# Edits to a helical minibinder against the ferritin-like protein YciE

The target was YciE, a ferritin-like metal-binding protein from Chitinophagaceae. The site lay across two helical stretches, where glutamates surrounded a patch of small, aliphatic and neutral polar side chains. All structures and binding effects described here were computed, and none was measured.

Target sequence: MATRTQTKSKTSTQSRSTGRSAAGNKSVTGSRTAPKSSSSSRSKSNKGQNEDMPNSKFHELFVDQLKDIYWAEKNLVKALGKMQKAATSEELAEAIATHQEQTRGQVERLEQVFESIGQTAKAKKCPAMEGLIAEGQEVIEDTEEDSAVRDAGLIICCQKIEHYEIASYGSLRTLAGKMGHEEAVQLLEQTLNEEKETDVLLTQLAESSVNEEAAAE

Starting binder, 65 residues: QRKMSVEQRQIRIIRRMLKKPLSKEQAERLKKLIERLIKQARDDGDDEDVRELIELLEEIIKKLQ

The predicted pose of the binder on its target:
């Protein structure tokens, strides 16, 4: 029994080669989510030999990405306050303020996610969200106060942020599911759906402004 | 004064959007959003939000006729 099982430890060589191809280190240049690590989960090189193997590397990635989005959400709350004050359209300002309050709830929901997996809620700087927030500040600096152009720029920035969040929460939900963190899956999916809804509202605002101008012709 | 919930603010925003002229594509998009929000409100047990959202759904359906 043991000697043939040790012959199957050559299978760990197969796992090593799969691990090498799945090493997200090479994809680090432009992406923090490491999408290739999720594709390597399909290979699941641990066929039958890793039933006791802790998911420590997936766990580390998952927790690291949770810390990243936690920082992102906390800083987005502040940025949305500034964007709301800069918005000229009452409809846009109200939509931004509404989403700001929703985002505060999403920060709290992330804390529930951390608790559900036995981890301390801790923020890790998110360079992607930092850059998106900086673009929003640039729109404000580069446009006139009380202008429709500023409002259009703010909608663009908010939609970019929403799509970043949709990608991030979709990825986090997938990782949580692979690790069997069912409560985290439910919490992350709730936020994912909320971000998709906000994206729809922002699209509607953008198109309504264009239609209103066209109708005035 | 008591602060409106996020859901009640969303309902107010959608109601204001329905007061404006909408293309068929815009109305279809809002209809789908309202339908999702109804499901969400039912799942949450918020019967008042369900009722308000159904009223918005009926209004958007009339706009599509």
């Amino acid at each position: 029994m043991a000697t043939r099982t040790q012959t199957k430890s050559k299978t760990s060589t197969q796992s090593r080669s799969t691990g090498r191809s799945a090493a997200g280190n090479k994809s680090v240049t432009g992406s923090r989510t490491a999408p290739k690590s999720s594709s390597s989960s399909r290979s699941k090189s641990n066929k039958g030999q890793n039933e006791d193997m802790p998911n420590s590397k997936f766990h580390e990635l998952f927790v690291d990405q949770l810390k990243d989005i936690y920082w992102a959400e906390k800083n987005l709350v502040k940025a949305l306050g500034k964007m709301q004050k800069a918005a000229t359209s009452e409809e846009l300002a109200e939509a931004i303020a509404t989403h700001q309050e929703q985002t505060r709830g999403q920060v709290e929901r992330l804390e529930q996610v951390f608790e559900s997996i036995g981890q301390t809620a801790k923020a890790k700087k998110c360079p992607a969200m930092e850059g998106l927030i900086a673009e929003g500040q640039e729109v404000i600096e580069d446009t006139e106060e009380d202008s429709a152009v500023r409002d259009a720029g703010l909608i663009i920035c908010c939609q970019k942020i929403e799509h970043y969040e949709i990608a991030s929460y979709g990825s986090l939900r997938t990782l949580a599911g692979k690790m069997g963190h069912e409560e985290a899956v439910q919490l992350l999916e709730q936020t994912l759906n909320e971000e998709k809804e906000t994206d729809v509202l922002l699209t509607q605002l953008a198109e309504s402004s264009v239609n209103e101008e066209a109708a005035a012709e | 004064q008591r602060k409106m919930s996020v859901e009640q603010r969303q309902i107010r925003i959608i109601r204001r959007m329905l007061k404006k002229p909408l293309s068929k594509e815009q109305a279809e998009r809002l209809k789908k959003l309202i339908e999702r929000l109804i499901k969400q409100a039912r799942d949450d047990g918020d019967d008042e939000d369900v009722r308000e959202l159904i009223e918005l759904l009926e209004e958007i359906i009339k706009k599509l006729q």

Each variant was built on, and compared with, the best design so far, called the template.

## Charged and polar side chains of helices 1 and 2

The first variant combined R9Q and K20L. Binder R9, in helix 1, had rested against target T98, while K20, in the following loop, had formed a salt bridge with target E91. The pair was predicted to impair binding. Q9 still met T98 and hydrogen-bonded to it, but L20 only grazed target S208. The lost salt bridge was a plausible cause, although neither edit was isolated.

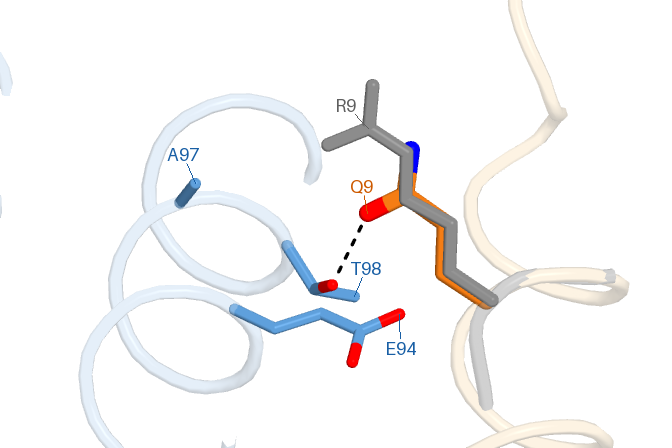
R9Q beside target E94, A97 and T98, with the old binder laid onto the new pose (old side chain gray, new orange, target residues blue). Only one of the repeated predictions is pictured each time, with dashes for its possible hydrogen bonds; only those that persist from model to model count as bonds in the text.

I14V, R29Q and L30M came next. Binder I14 had brushed target L201, and L30 had lain against Q204. Binder R29, in helix 2, had contacted target V200 and T203, hydrogen-bonded to Q204 and paired with E207. This variant scored far below the template and could not be placed reliably. Glutamine cannot form a salt bridge, which may have contributed.

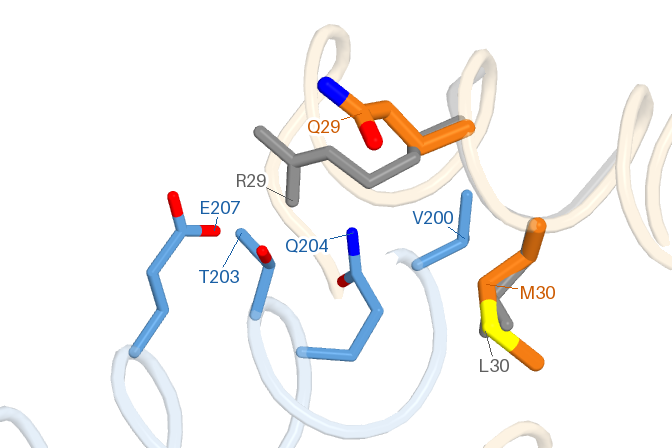
R29Q and L30M with target V200, T203, Q204 and E207.

Q40E altered a helix 2 residue that had scarcely reached target E197. It was predicted to improve binding, and the variant became the template. E40 put a negative charge near the similarly charged E197, which would normally repel it, so the contacts did not explain the gain.

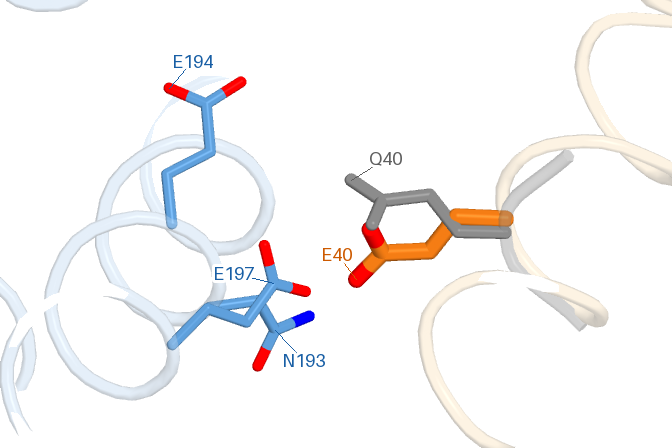
Q40E with target N193, E194 and E197.

Q10Y was then paired with E40S. Binder Q10 had made glancing contact with target T98, Q102 and E197, and E40 had sat near E197. The variant scored below the template. Y10 lay against target T98 and L201, S40 hydrogen-bonded to E197, and binder I13 and R36 gained contact with target L201 and K196, respectively. These apparently favorable contacts left the decline unexplained.

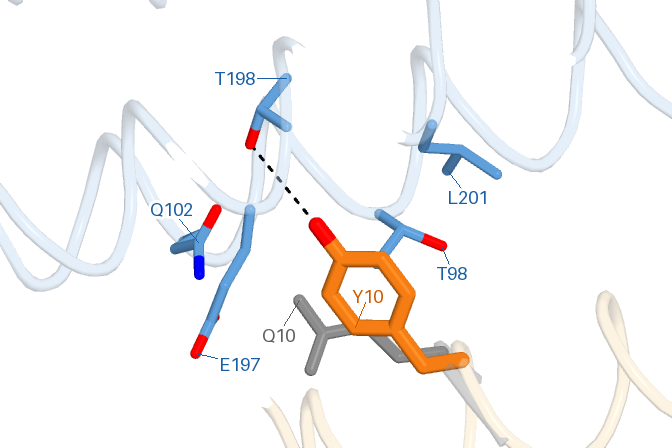
Q10Y with target T98, Q102, E197, T198 and L201.

## The contacts around target E101 and Q204

V6P replaced a valine early in helix 1 that had leaned on target E101 and Q102. The edit was predicted to impair binding. P6 kept the same neighbors, so the cost may have come from proline's constrained backbone or its different shape.

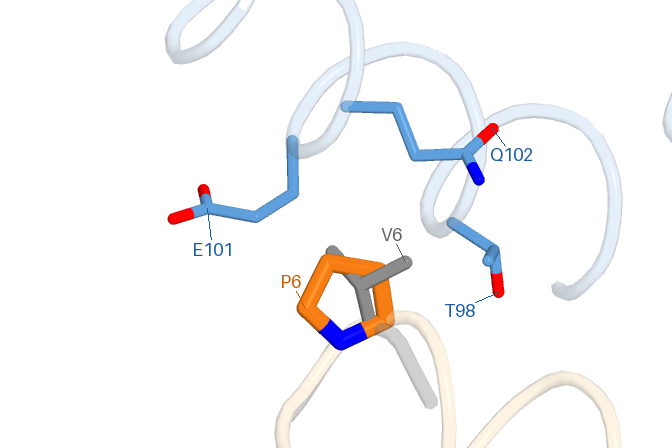
V6P with target T98, E101 and Q102.

R29A shortened the binder arginine that had touched target V200, hydrogen-bonded to Q204 and formed a salt bridge with E207. The variant fell far below the template. A29 hardly reached V200 and Q204, and the binder shifted, bringing its V6 against target T98. Arginine probably anchored helix 2, its long stem covering the valine while its charged tip engaged the polar residues.

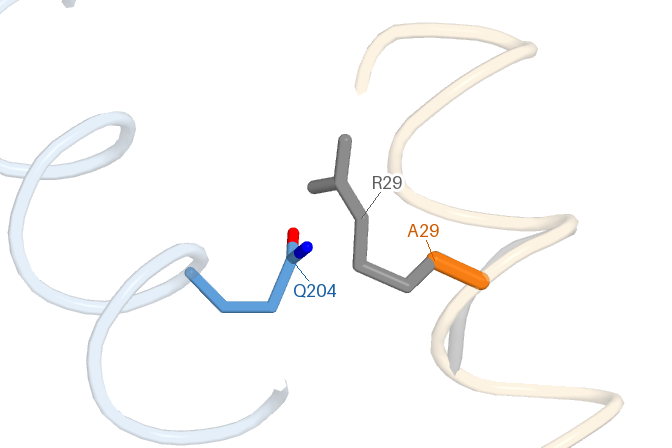
R29A with target Q204, the old binder laid onto the new pose.

Another variant carried V6P, M17L and E40R. Binder V6 had met target E101 and Q102, M17 had spanned L201, Q204 and L205, and E40 had neighbored E197. Together the edits were predicted to impair binding. P6 kept its contacts and R40 formed a salt bridge with E197, but L17 retained only L205. The proline and leucine's shorter reach may have outweighed any benefit from the charge pair.

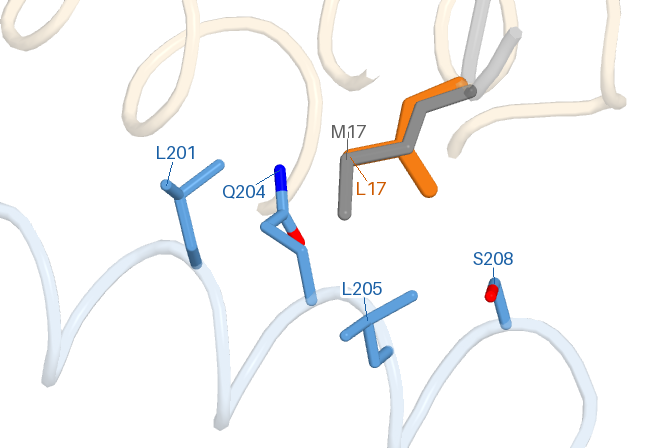
M17L with target L201, Q204, L205 and S208.

R29K and L37F both lay in helix 2, where R29 had engaged target V200, Q204 and E207, and L37 had skimmed E197. Predicted binding was greatly impaired, and no dependable placement emerged. Lysine keeps the charge but lacks arginine's broad hydrogen-bonding tip, which might have mattered; the bulky phenylalanine could also have been responsible.

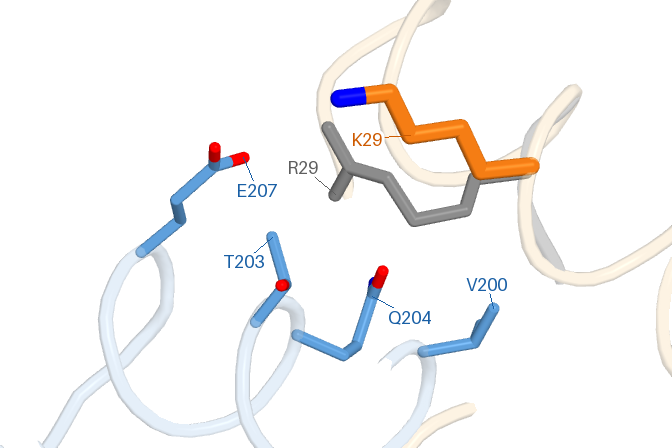
R29K with target V200, T203, Q204 and E207, the variant laid onto the earlier design's pose.

## The surface spanning target T98, E197 and L201

R9M was combined with E40R. Binder R9 had rested on target T98, and E40 had faced E197. This variant scored above the template and replaced it. M9 covered target A97 and T98, and R40 paired with E197. Binder Q10 gained a hydrogen bond to E197 and R16 a salt bridge to target E90, while binder R36 lost its contact with E197. Methionine plausibly suited the methyl groups of alanine and threonine, and arginine the acid, but their contributions were not separated.

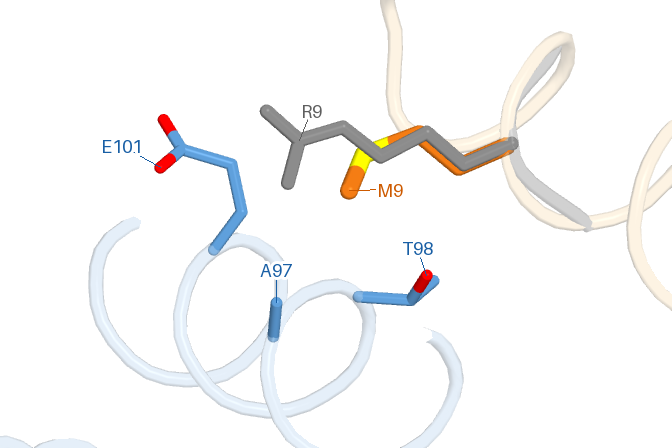
R9M with target A97, T98 and E101.

V6P and M17L were next joined by K39A. Binder V6 had contacted target E101 and Q102, M17 had lain across L201, Q204 and L205, and K39 had lacked a consistent target partner. The combination scored below the template. P6 kept its neighbors and A39 remained unengaged, while L17 held only Q204. Proline and leucine's narrower coverage were again likely causes.

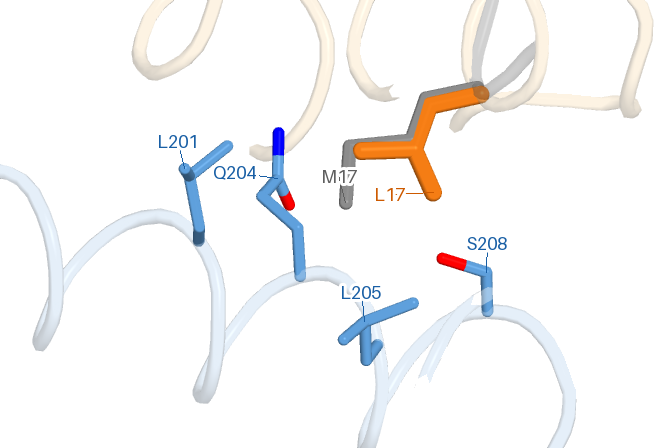
M17L beside target L201, Q204, L205 and S208.

R16N, M17V and Q26H were made together. Binder R16 had formed salt bridges with target E90 and E94, M17 had covered L201, Q204 and L205, and Q26 had touched Q204 and hydrogen-bonded to E207. The edits were predicted to impair binding severely. In a shifted pose, N16 only grazed target E91, V17 kept Q204 alone, and H26 lay against Q204 and E207, with a backbone hydrogen bond to Q204. Binder R29 lost its hold on V200, Q204 and E207, suggesting that the damage spread beyond the edited positions.

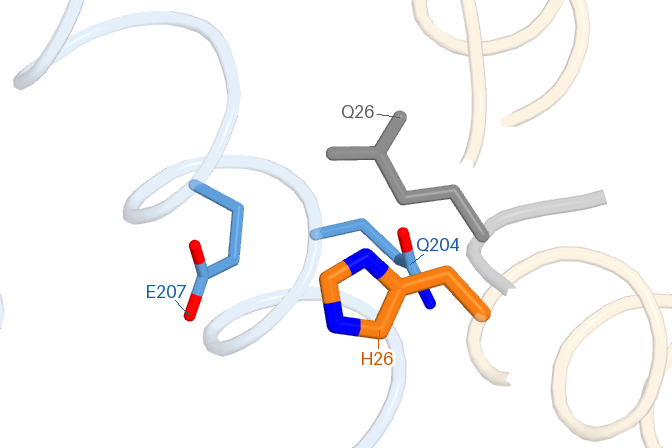
Q26H with target Q204 and E207.

I13Y, L33N and R40Y followed. Binder I13 had sat against target E94 and A95, L33 had covered E197, V200 and L201, and R40 had paired with E197. The variant scored far below the template, and its position on the target was uncertain. Crowding by Y13, a polar N33 on a hydrophobic patch and the loss of R40's charge were all possible reasons.

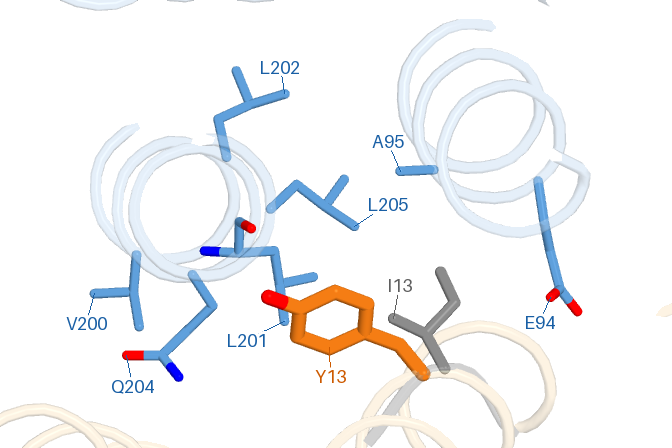
I13Y with target E94, A95, V200, L201, L202, Q204 and L205, the variant laid onto the earlier design's pose.

## Binder position 10 and the loop after helix 1

Q10M, L30M and K62R placed an edit in each helix. Binder Q10 had hydrogen-bonded to target E197, L30 had met Q204, and K62 had made no lasting target contact. The set was predicted to improve binding and was carried forward. M10 lightly touched target T98, Q102, E197 and L201, M30 stayed on Q204, and R62 remained unengaged; binder R16 gained contact with target E91. Flexible M10 may have filled space between the target's helices, although no edit could be credited alone.

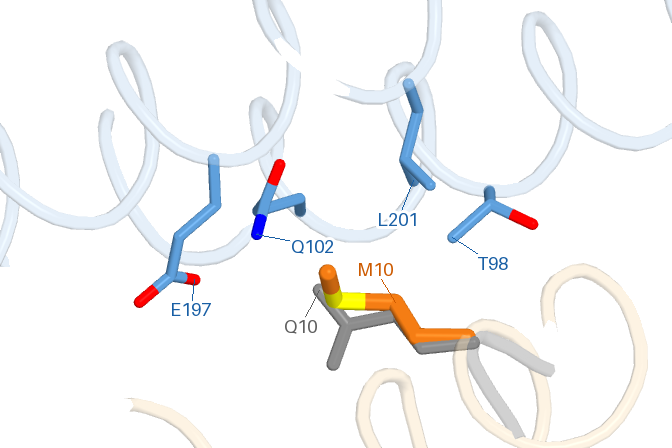
Q10M with target T98, Q102, E197 and L201.

M10A trimmed that methionine, which had brushed target T98, Q102, E197 and L201. The variant scored far below the template. A10 retained only a faint contact with T98, and the binder moved. Despite its light contacts, methionine's bulk probably helped to seat helix 1.

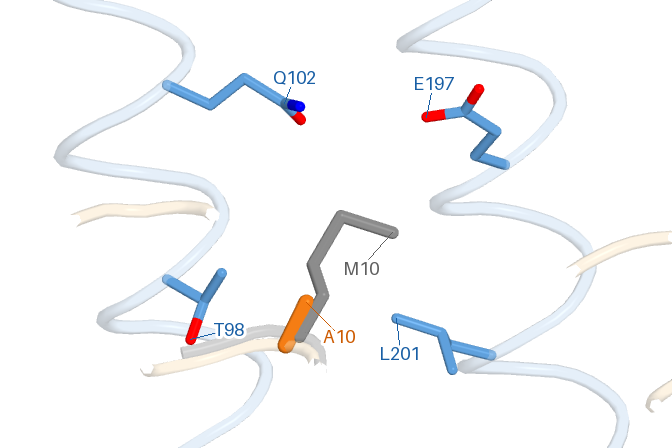
M10A with target T98, Q102, E197 and L201.

K20P was paired with L37N. Binder K20 had formed salt bridges with target E91 and E212, and L37 had just reached E197. A large impairment of binding was predicted. P20 had no stable target partner, N37 stayed marginally on E197, and the pose changed: binder M9 gained target E101, while R16 moved from packing against E91 to E94. Lost charge pairing, a stiffened loop or a polar residue disturbing the binder's own packing could each have contributed.

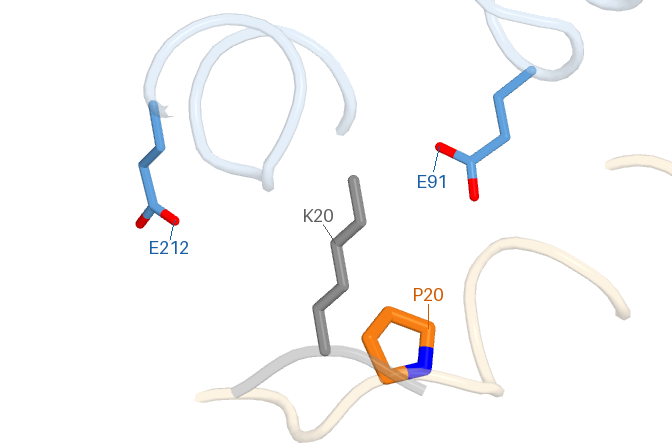
K20P with target E91 and E212.

## The interface as a whole

The best design carried R9M, Q10M, L30M, Q40R and K62R. It scored far above the starting binder, and its interface was predicted with confidence.

Final sequence: QRKMSVEQMMIRIIRRMLKKPLSKEQAERMKKLIERLIKRARDDGDDEDVRELIELLEEIIRKLQ

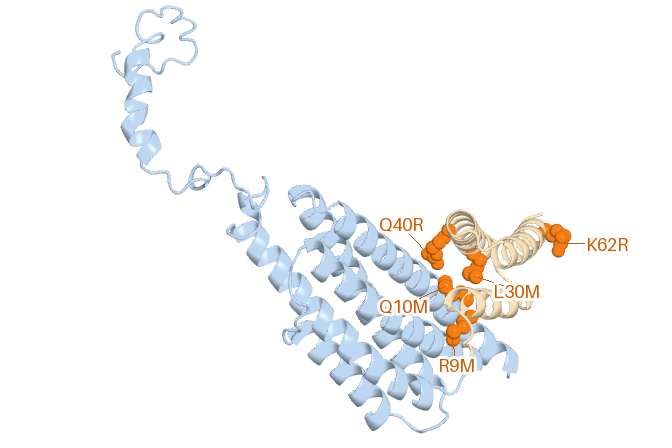
The final complex, with the target pale blue, the binder pale orange and side chains that differ from the start as orange spheres.

The predictions favored an aliphatic center: binder V6 on target E101 and Q102, M9 and I13 around T98, and M17, M30 and L33 along the helix bearing L201 and Q204. Around it they favored positive side chains facing the target's glutamates: binder K3 at E101, R12 and R16 at E94, K20 at E91 and E212, R29 at E207 and R40 at E197. Binder Q26 added a hydrogen bond to E207. Charge matching was not a complete rule, since glutamate scored above glutamine at binder position 40.

Single edits gave the firmest guidance, favoring arginine at binder position 29 and methionine at 10 strongly over alanine, and valine over proline at 6. Combined edits argued more tentatively against removing the charge of R16 or K20, shortening M17, enlarging I13, or making L33 or L37 polar. Overall, the predictions favored nonpolar side chains long enough to reach the target's central patch, ringed by basic residues that met its acidic rim.